Substitutions in a nanobody directed at a DUF6930 domain-containing protein

The target is a DUF6930 domain-containing protein from Pseudomonadota: MPIEPSDYAHNEAWLLFQLNEAPVMTEADGDFNAMAIMEVATGMIFGMELVQVSMSGLPEFLSRKLLADAEGQSGSRPQKLFIATEYHADDLVKVAEAMGIEVERVPAKDLSGITQEAREGFAAHVSGGRIQ

The starting binder is a nanobody, numbered sequentially along its chain: QVQLVESGGGLVQPRGSLRLSCAASGFTFSIYAMSWYRQAPGKEREMVSTIFPSLGLTNYSDSVKGRFTISRDNAKNTVYLHMNSLKPEDTAVYYCNAFISINSPWGQGTQVTVSS

The two are predicted to dock like this:
């Protein structure tokens, strides 16, 4: 079932998703994925982290930073965090559960509708070629 | 509430330089990508440059590469655009924006005019 903003109260649920479709390419530092937290009810982004595509998901230190930054920006923790079943996020799951957040895995297709405008907006920010 | 205030524009001769500033408030500045856009009369608003919150990563449109430099100061909640080798085609109102949501507000902008 697609995740719908109208089914959630303010700050009841967040989701973790990848902003970029194509890698964020650099001259010297390799290619990156941009991972972000979104508030489900509003579509507001609570920060992002760049992680090298060569890594298998978000490492523990970036997972801690991403979740802590989102809590700081939002002012609270959610009850639930959605993560696509297909995304490797074991370290982020451990950090979220230690914070008292329930992690729910959903098929990536159930997140695609709610994240589409953010992903399209991000594509405009990186469309000028390689980043230095 | 999110607020963005651009400043530093003005009238400048070709091949001159300017530094634009954008003061931000109402959000945690250090965790967001910040962008400069510009809009010339009769044209659509276009992306000029983006600076990401980590790794010092920056992006530039082809028309400004090598001439403009974006930077940020997280302690001052400010993003800058250092513009060098200015051309008449750089004449526009310059805006900053944060990648927070699709509905993020625009500031009033700052006018840059490059005259011959």
């Amino acid at each position: 079932m697609p995740i719908e903003p109208s089914d959630y109260a303010h700050n009841e649920a967040w989701l973790l998703f990848q902003l970029n479709e194509a890698p964020v390419m650099t001259e010297a530092d390799g290619d990156f994925n941009a991972m972000a937290i979104m508030e489900v009810a509003t579509g507001m982004i609570f920060g992002m982290e760049l992680v090298q595509v060569s890594m298998s998901g978000l490492p523990e230190f970036l997972s801690r930073k991403l979740l802590a930054d989102a809590e700081g920006q939002s002012g609270s923790r959610p009850q639930k965090l959605f993560i696509a079943t297909e995304y490797h996020a074991d370290d982020l799951v451990k950090v979220a559960e230690a914070m008292g957040i329930e992690v729910e895995r959903v098929p990536a297709k159930d997140l695609s509708g709610i994240t589409q405008e953010a992903r399209e907006g991000f594509a405009a920010h990186v469309s000028g070629g390689r980043i230095q | 509430q999110v607020q963005l205030v651009e400043s530093g524009g003005g009238l400048v001769q070709p091949r001159g330089s300017l530094r634009l500033s954008c003061a931000a408030s109402g959000f945690t500045f250090s965790i967001y990508a910040m962008s400069w856009y510009r809009q010339a009369p009769g044209k659509e608003r276009e992306m000029v440059s983006t600076i990401f919150p980590s790794l010092g990563l920056t992006n530039y449109s082809d028309s400004v590469k090598g001439r403009f430099t974006i930077s940020r100061d997280n302690a001052k909640n400010t993003v800058y655009l250092h513009m060098n080798s200015l051309k008449p085609e750089d004449t526009a109102v310059y805006y900053c924006n944060a990648f927070i949501s699709i509905n993020s507000p625009w500031g009033q902008g700052t006018q840059v005019t490059v005259s011959s």

The site centres on target residues G43 to L50, a largely hydrophobic run of loop and strand. Helices of the target supply the polar D69 and Q73 as well as F122 and H125, and a loop leads on to I131 and Q132. All structures and binding outcomes here are predicted, not measured.

Round 1 makes F99V in CDR3, where the phenylalanine rests against target L19, M48, A118, G121, F122 and H125. As long as F99V is included, the binder is predicted to outbind the starting design, and it becomes the current lead. Valine keeps only the H125 contact, while binder F52 reaches target M48 and binder I100 reaches target L19. The large ring may have been crowding its neighbours.

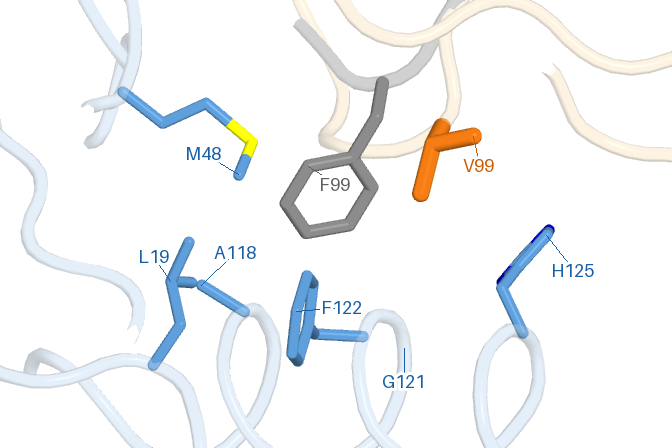
F99V, with the old side chain gray, the new one orange, and target L19, M48, F122 and H125 among the residues in blue. These views use one predicted model apiece and draw its polar contacts as dashes; the text goes by what most predictions agree on, which may be fewer bonds.

Round 2 makes Y32H in CDR1. The tyrosine lies against target I45 and Q73 and hydrogen-bonds to the I45 backbone. With Y32H, the binder is expected to bind far less avidly, so tyrosine stays. Histidine bonds to Q73 but leaves I45, probably because it is too short to span both.

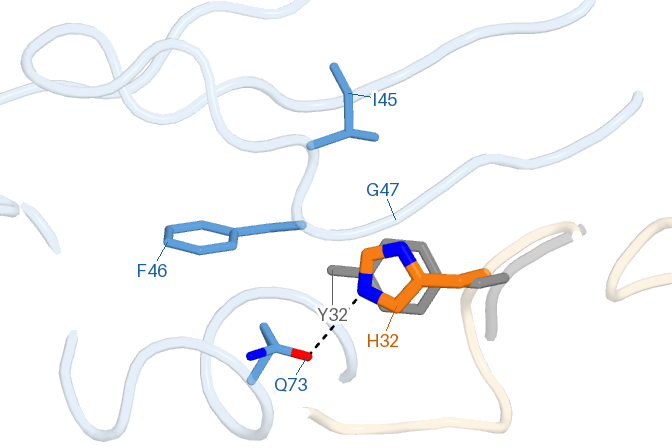
Y32H beside target I45, F46, G47 and Q73.

Round 3 makes I100W in CDR3, where isoleucine touches target L19 and I45. When it comes to I100W, predicted binding stays about where it was, and the lead is unchanged. Tryptophan keeps L19 and trades I45 for target M48, G121, F122 and H125, a wider footprint that apparently brings no net benefit.

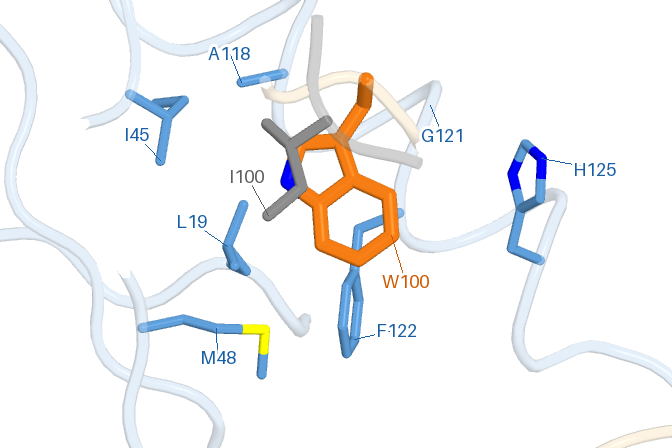
I100W among target L19, I45, M48, F122 and H125.

Round 4 makes T28I in CDR1, where threonine hydrogen-bonds to target Q73 through both backbone and side chain. The binder bearing T28I is modelled as engaging the target far less tightly than the current lead does, and is dropped. Isoleucine keeps the backbone bond and touches target G72 and Q73, but this seems a poor exchange for the hydroxyl's bond.

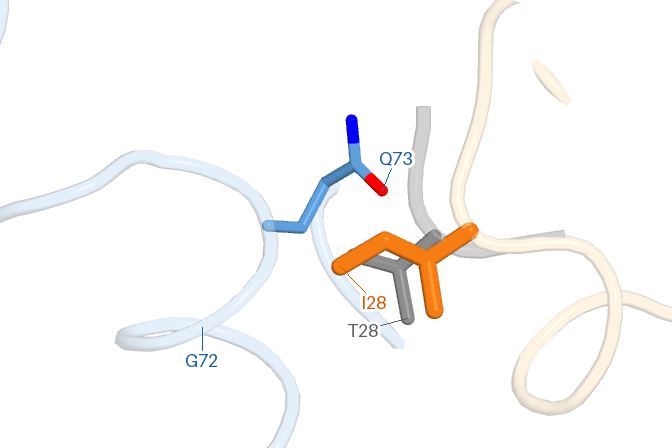
T28I beside target G72 and Q73.

Round 5 makes N103L in CDR3, at an asparagine that only grazes target M44. As long as N103L is included, the binder is predicted to fall well behind the lead, so asparagine remains. Leucine finds no lasting contact, and binder I31, F52 and I100 each lose some packing. The asparagine may help to shape the loop.

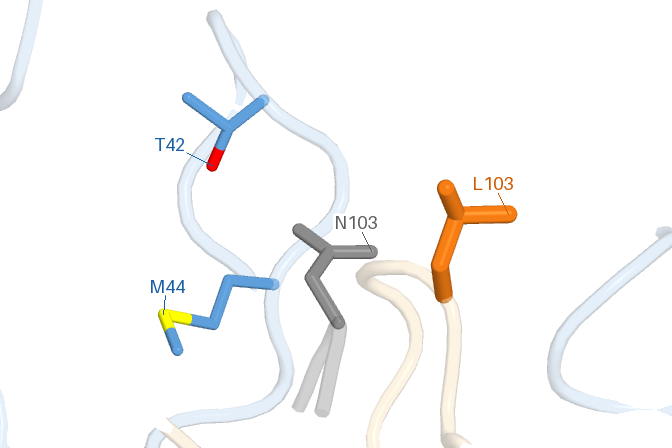
N103L near target T42 and M44.

Round 6 makes T58P in CDR2, where the backbone pairs with that of target Q132. With T58P, the binder is expected to bind much less avidly, and the lead stands. The contact disappears and the binder shifts on the target, plausibly because proline lacks an amide hydrogen and constrains the backbone.

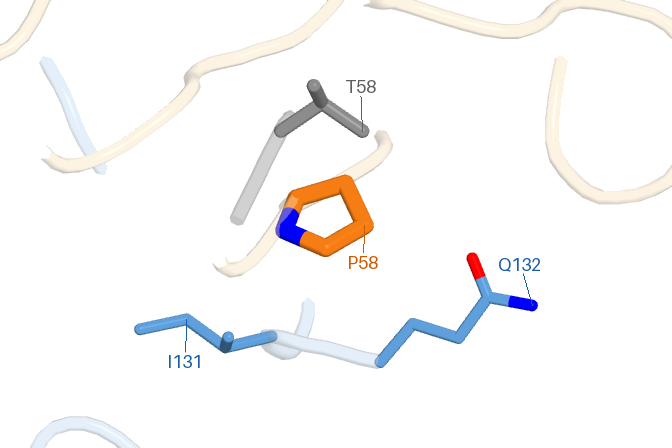
T58P beside target I131 and Q132.

Round 7 combines I31T in CDR1 with L57V and N59Y in CDR2. Binder I31 touches target G47, D69 and Q73; binder L57 touches target T26 and I131; and binder N59 meets target I131 and bonds to the H125 backbone. When it comes to this trio, predicted binding gets far worse, and none is kept. No reliable placement of the binder emerges, so contacts cannot explain the loss, and no single substitution can be blamed.

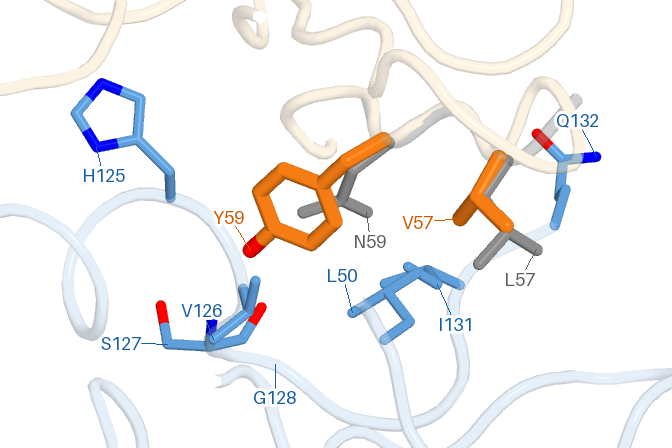
L57V and N59Y, laid onto the earlier design's pose, near target L50, H125, I131 and Q132.

Round 8 makes I100V, shortening the CDR3 isoleucine that touches target L19 and I45. The binder bearing I100V is predicted to engage the target more tightly than the lead does, and replaces it. Valine keeps both contacts, while binder Y32, M47 and V99 gain target G47, H125 and F122, respectively. The smaller residue may let the surrounding interface settle, although the tolerance of tryptophan shows that size alone does not decide.

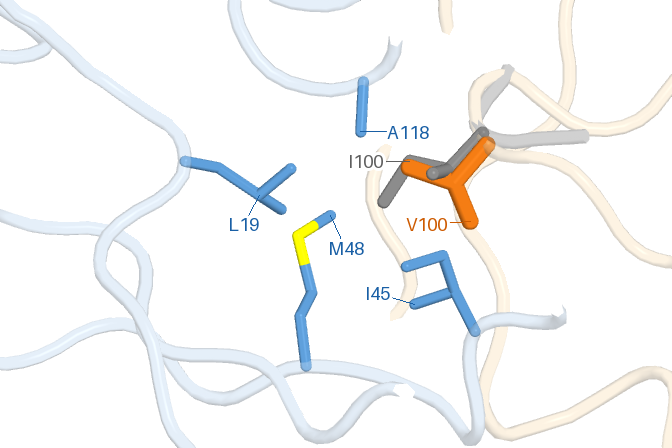
I100V among target L19, I45, M48 and A118.

Round 9 makes L57Y in CDR2, where leucine rests on target T26 and I131. With L57Y included, the binder is predicted to track the current lead closely, and leucine is retained. Tyrosine adds target D29, F32, L50 and Q132, hydrogen-bonding to D29, while binder L55 loses target L50. The contacts do not explain why so much gain counts for so little.

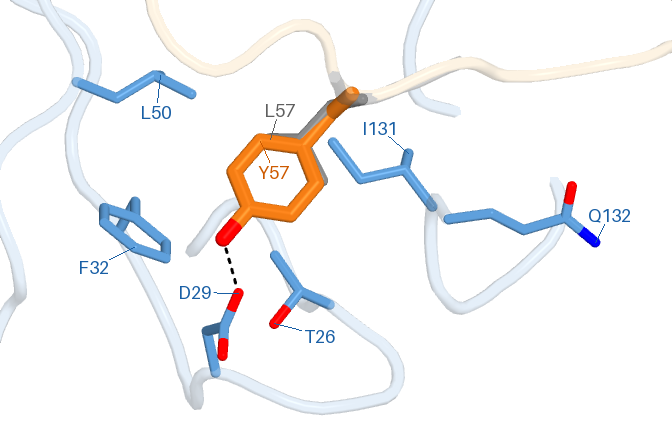
L57Y among target T26, D29, F32, L50, I131 and Q132.

Round 10 makes Y32W. This CDR1 tyrosine now lies along target I45, F46, G47 and Q73, still bonded to the I45 backbone. With Y32W, the binder is expected to bind far less avidly, and is set aside. It cannot be placed with confidence, but together with histidine, the result suggests that the position needs tyrosine's shape and hydroxyl.

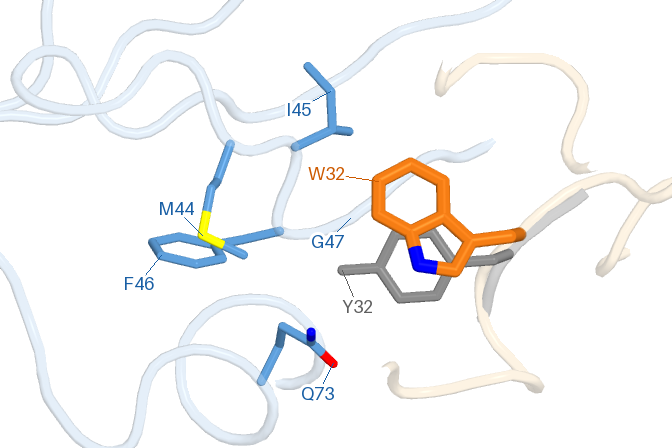
Y32W beside target M44, I45, F46, G47 and Q73.

Round 11 makes F27N in CDR1, where phenylalanine only brushes target Q73. When it comes to F27N, computed binding gets much worse, so the lead holds. Asparagine is just as peripheral, but binder T28 loses its side-chain bond to Q73, and binder I31 and Y32 leave target G47. The ring probably supports CDR1 from within.

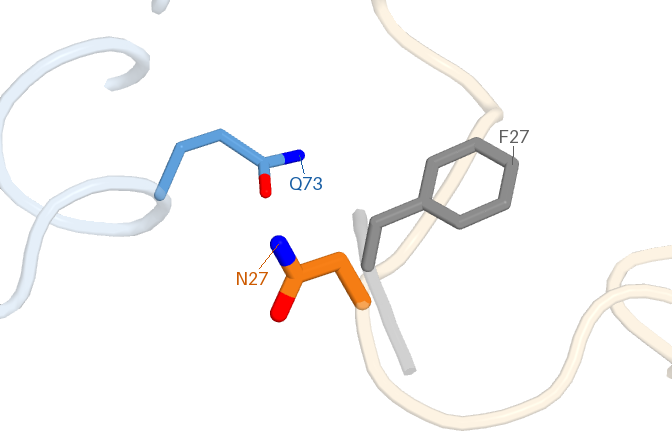
F27N near target Q73.

Round 12 makes F27T, at the same phenylalanine on the fringe of target Q73. The binder bearing F27T is predicted to engage the target less tightly than the lead does, and is not kept. Threonine bonds to Q73, which may soften the loss relative to asparagine, but the same neighbouring contacts disappear, again suggesting a structural role for the ring.

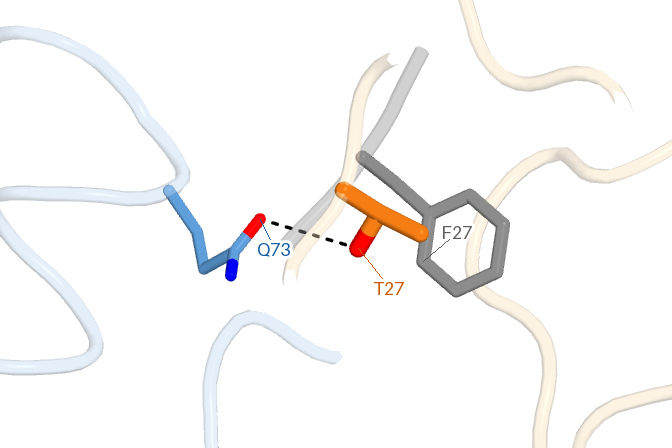
F27T near target Q73.

Round 13 makes S35N in CDR1, where serine makes light contact with target H125. As long as S35N is included, the binder is predicted to underperform the lead by a wide margin, so serine stays. Asparagine presses against H125, while binder V99 loses target F122 and binder V100 loses target L19 and I45. The extra bulk may displace CDR3.

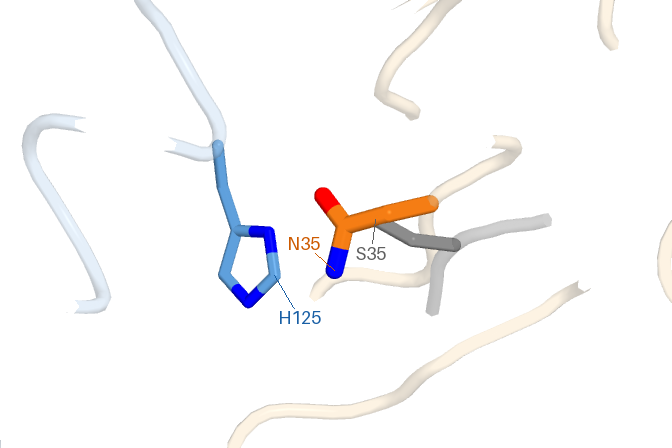
S35N beside target H125.

Round 14 combines I31R and A33L in CDR1 with I102V in CDR3. Binder I31 touches target G47 and D69, binder A33 skims target M48, and binder I102 rests on target M44. With these substitutions, the binder is expected to bind more avidly, and becomes the current lead. Arginine forms salt bridges with target E49 and D69 and a backbone bond with M48, despite the like charge of target K65 nearby. Leucine reaches target M48, F122 and H125, and valine meets target M38 and G43, pairing with the G43 backbone. Charge pairing and hydrophobic filling may both help, but their shares cannot be separated.

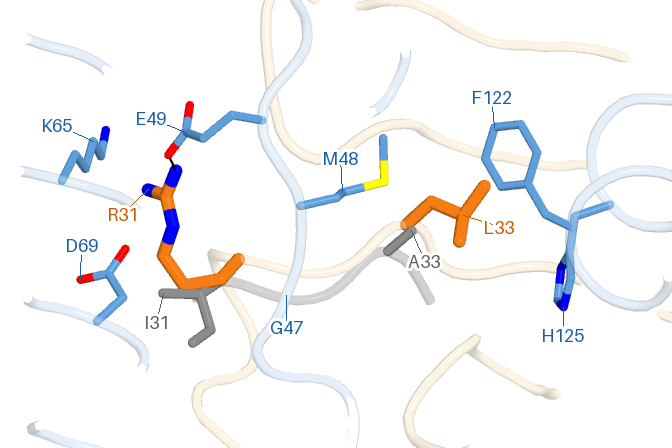
I31R and A33L among target M48, E49, K65, D69, F122 and H125.

Round 15 makes P53I in CDR2, where proline sits against target M48. When it comes to P53I, predicted binding gets far worse, and proline is kept. Isoleucine holds no stable contact, and binder Y32 loses target F46. Proline's rigidity probably sets the turn that brings this position to M48.

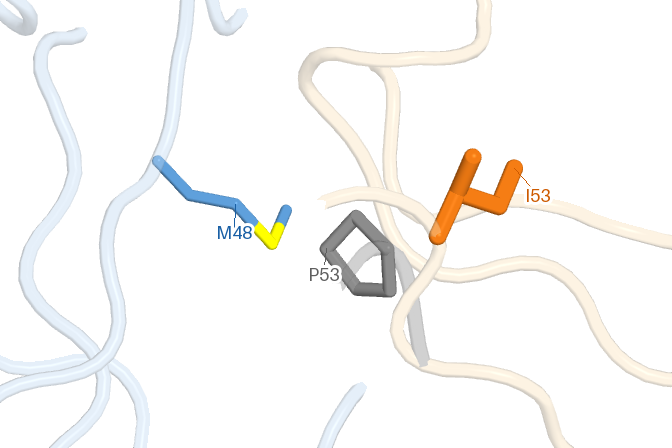
P53I near target M48.

Round 16 makes T50N in CDR2, where threonine hydrogen-bonds to the backbone of target H125. The binder bearing T50N is modelled as engaging the target far less tightly than the lead does, and is discarded. The bond survives, but binder T28, N59 and V99 lose packing against target Q73, G128 and F122, respectively. Asparagine may keep the bond only at the expense of the surrounding fit.

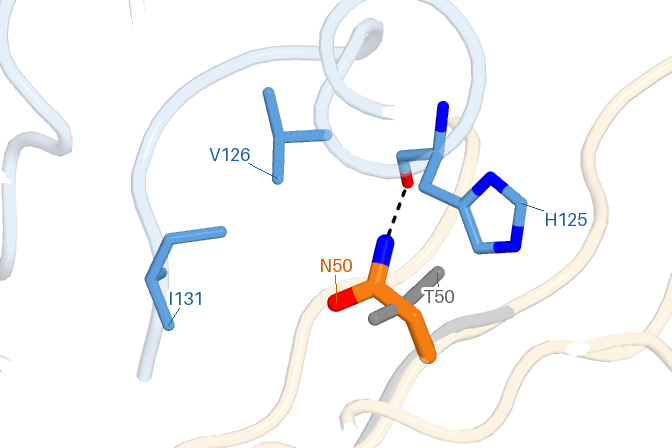
T50N beside target H125, V126 and I131.

The best design comes from round 14, carries I31R, A33L, F99V, I100V and I102V, and is predicted to bind far better than the start, with a confidently modelled interface: QVQLVESGGGLVQPRGSLRLSCAASGFTFSRYLMSWYRQAPGKEREMVSTIFPSLGLTNYSDSVKGRFTISRDNAKNTVYLHMNSLKPEDTAVYYCNAVVSVNSPWGQGTQVTVSS

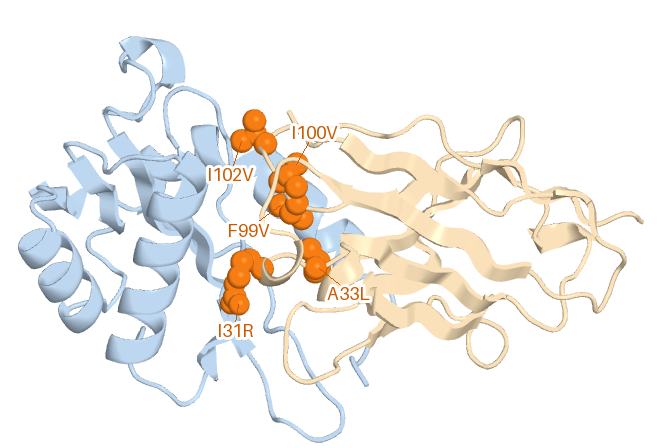
The final complex, with the target pale blue, the binder pale orange, and side chains that differ from the start as orange spheres.

Against this target, the predictions favor a binder that hydrogen-bonds to the target backbone between G43 and M48 and covers the adjoining hydrophobic surface. In CDR1, they favor tyrosine at 32 for target I45, threonine at 28 for target Q73, and a small serine at 35 beside target H125. In CDR3, they favor compact valines at 99 and 100. Arginine at 31 facing target E49 and D69, leucine at 33 and valine at 102 are supported as a set. In CDR2, the preference is for threonine at 50, proline at 53 and a backbone at 58 free to pair with target Q132, while 57 accepts leucine or tyrosine. The predictions argue against proline at 58, against expecting gains simply from larger aromatic side chains, and against treating binder F27 and N103 as expendable because they scarcely meet the target.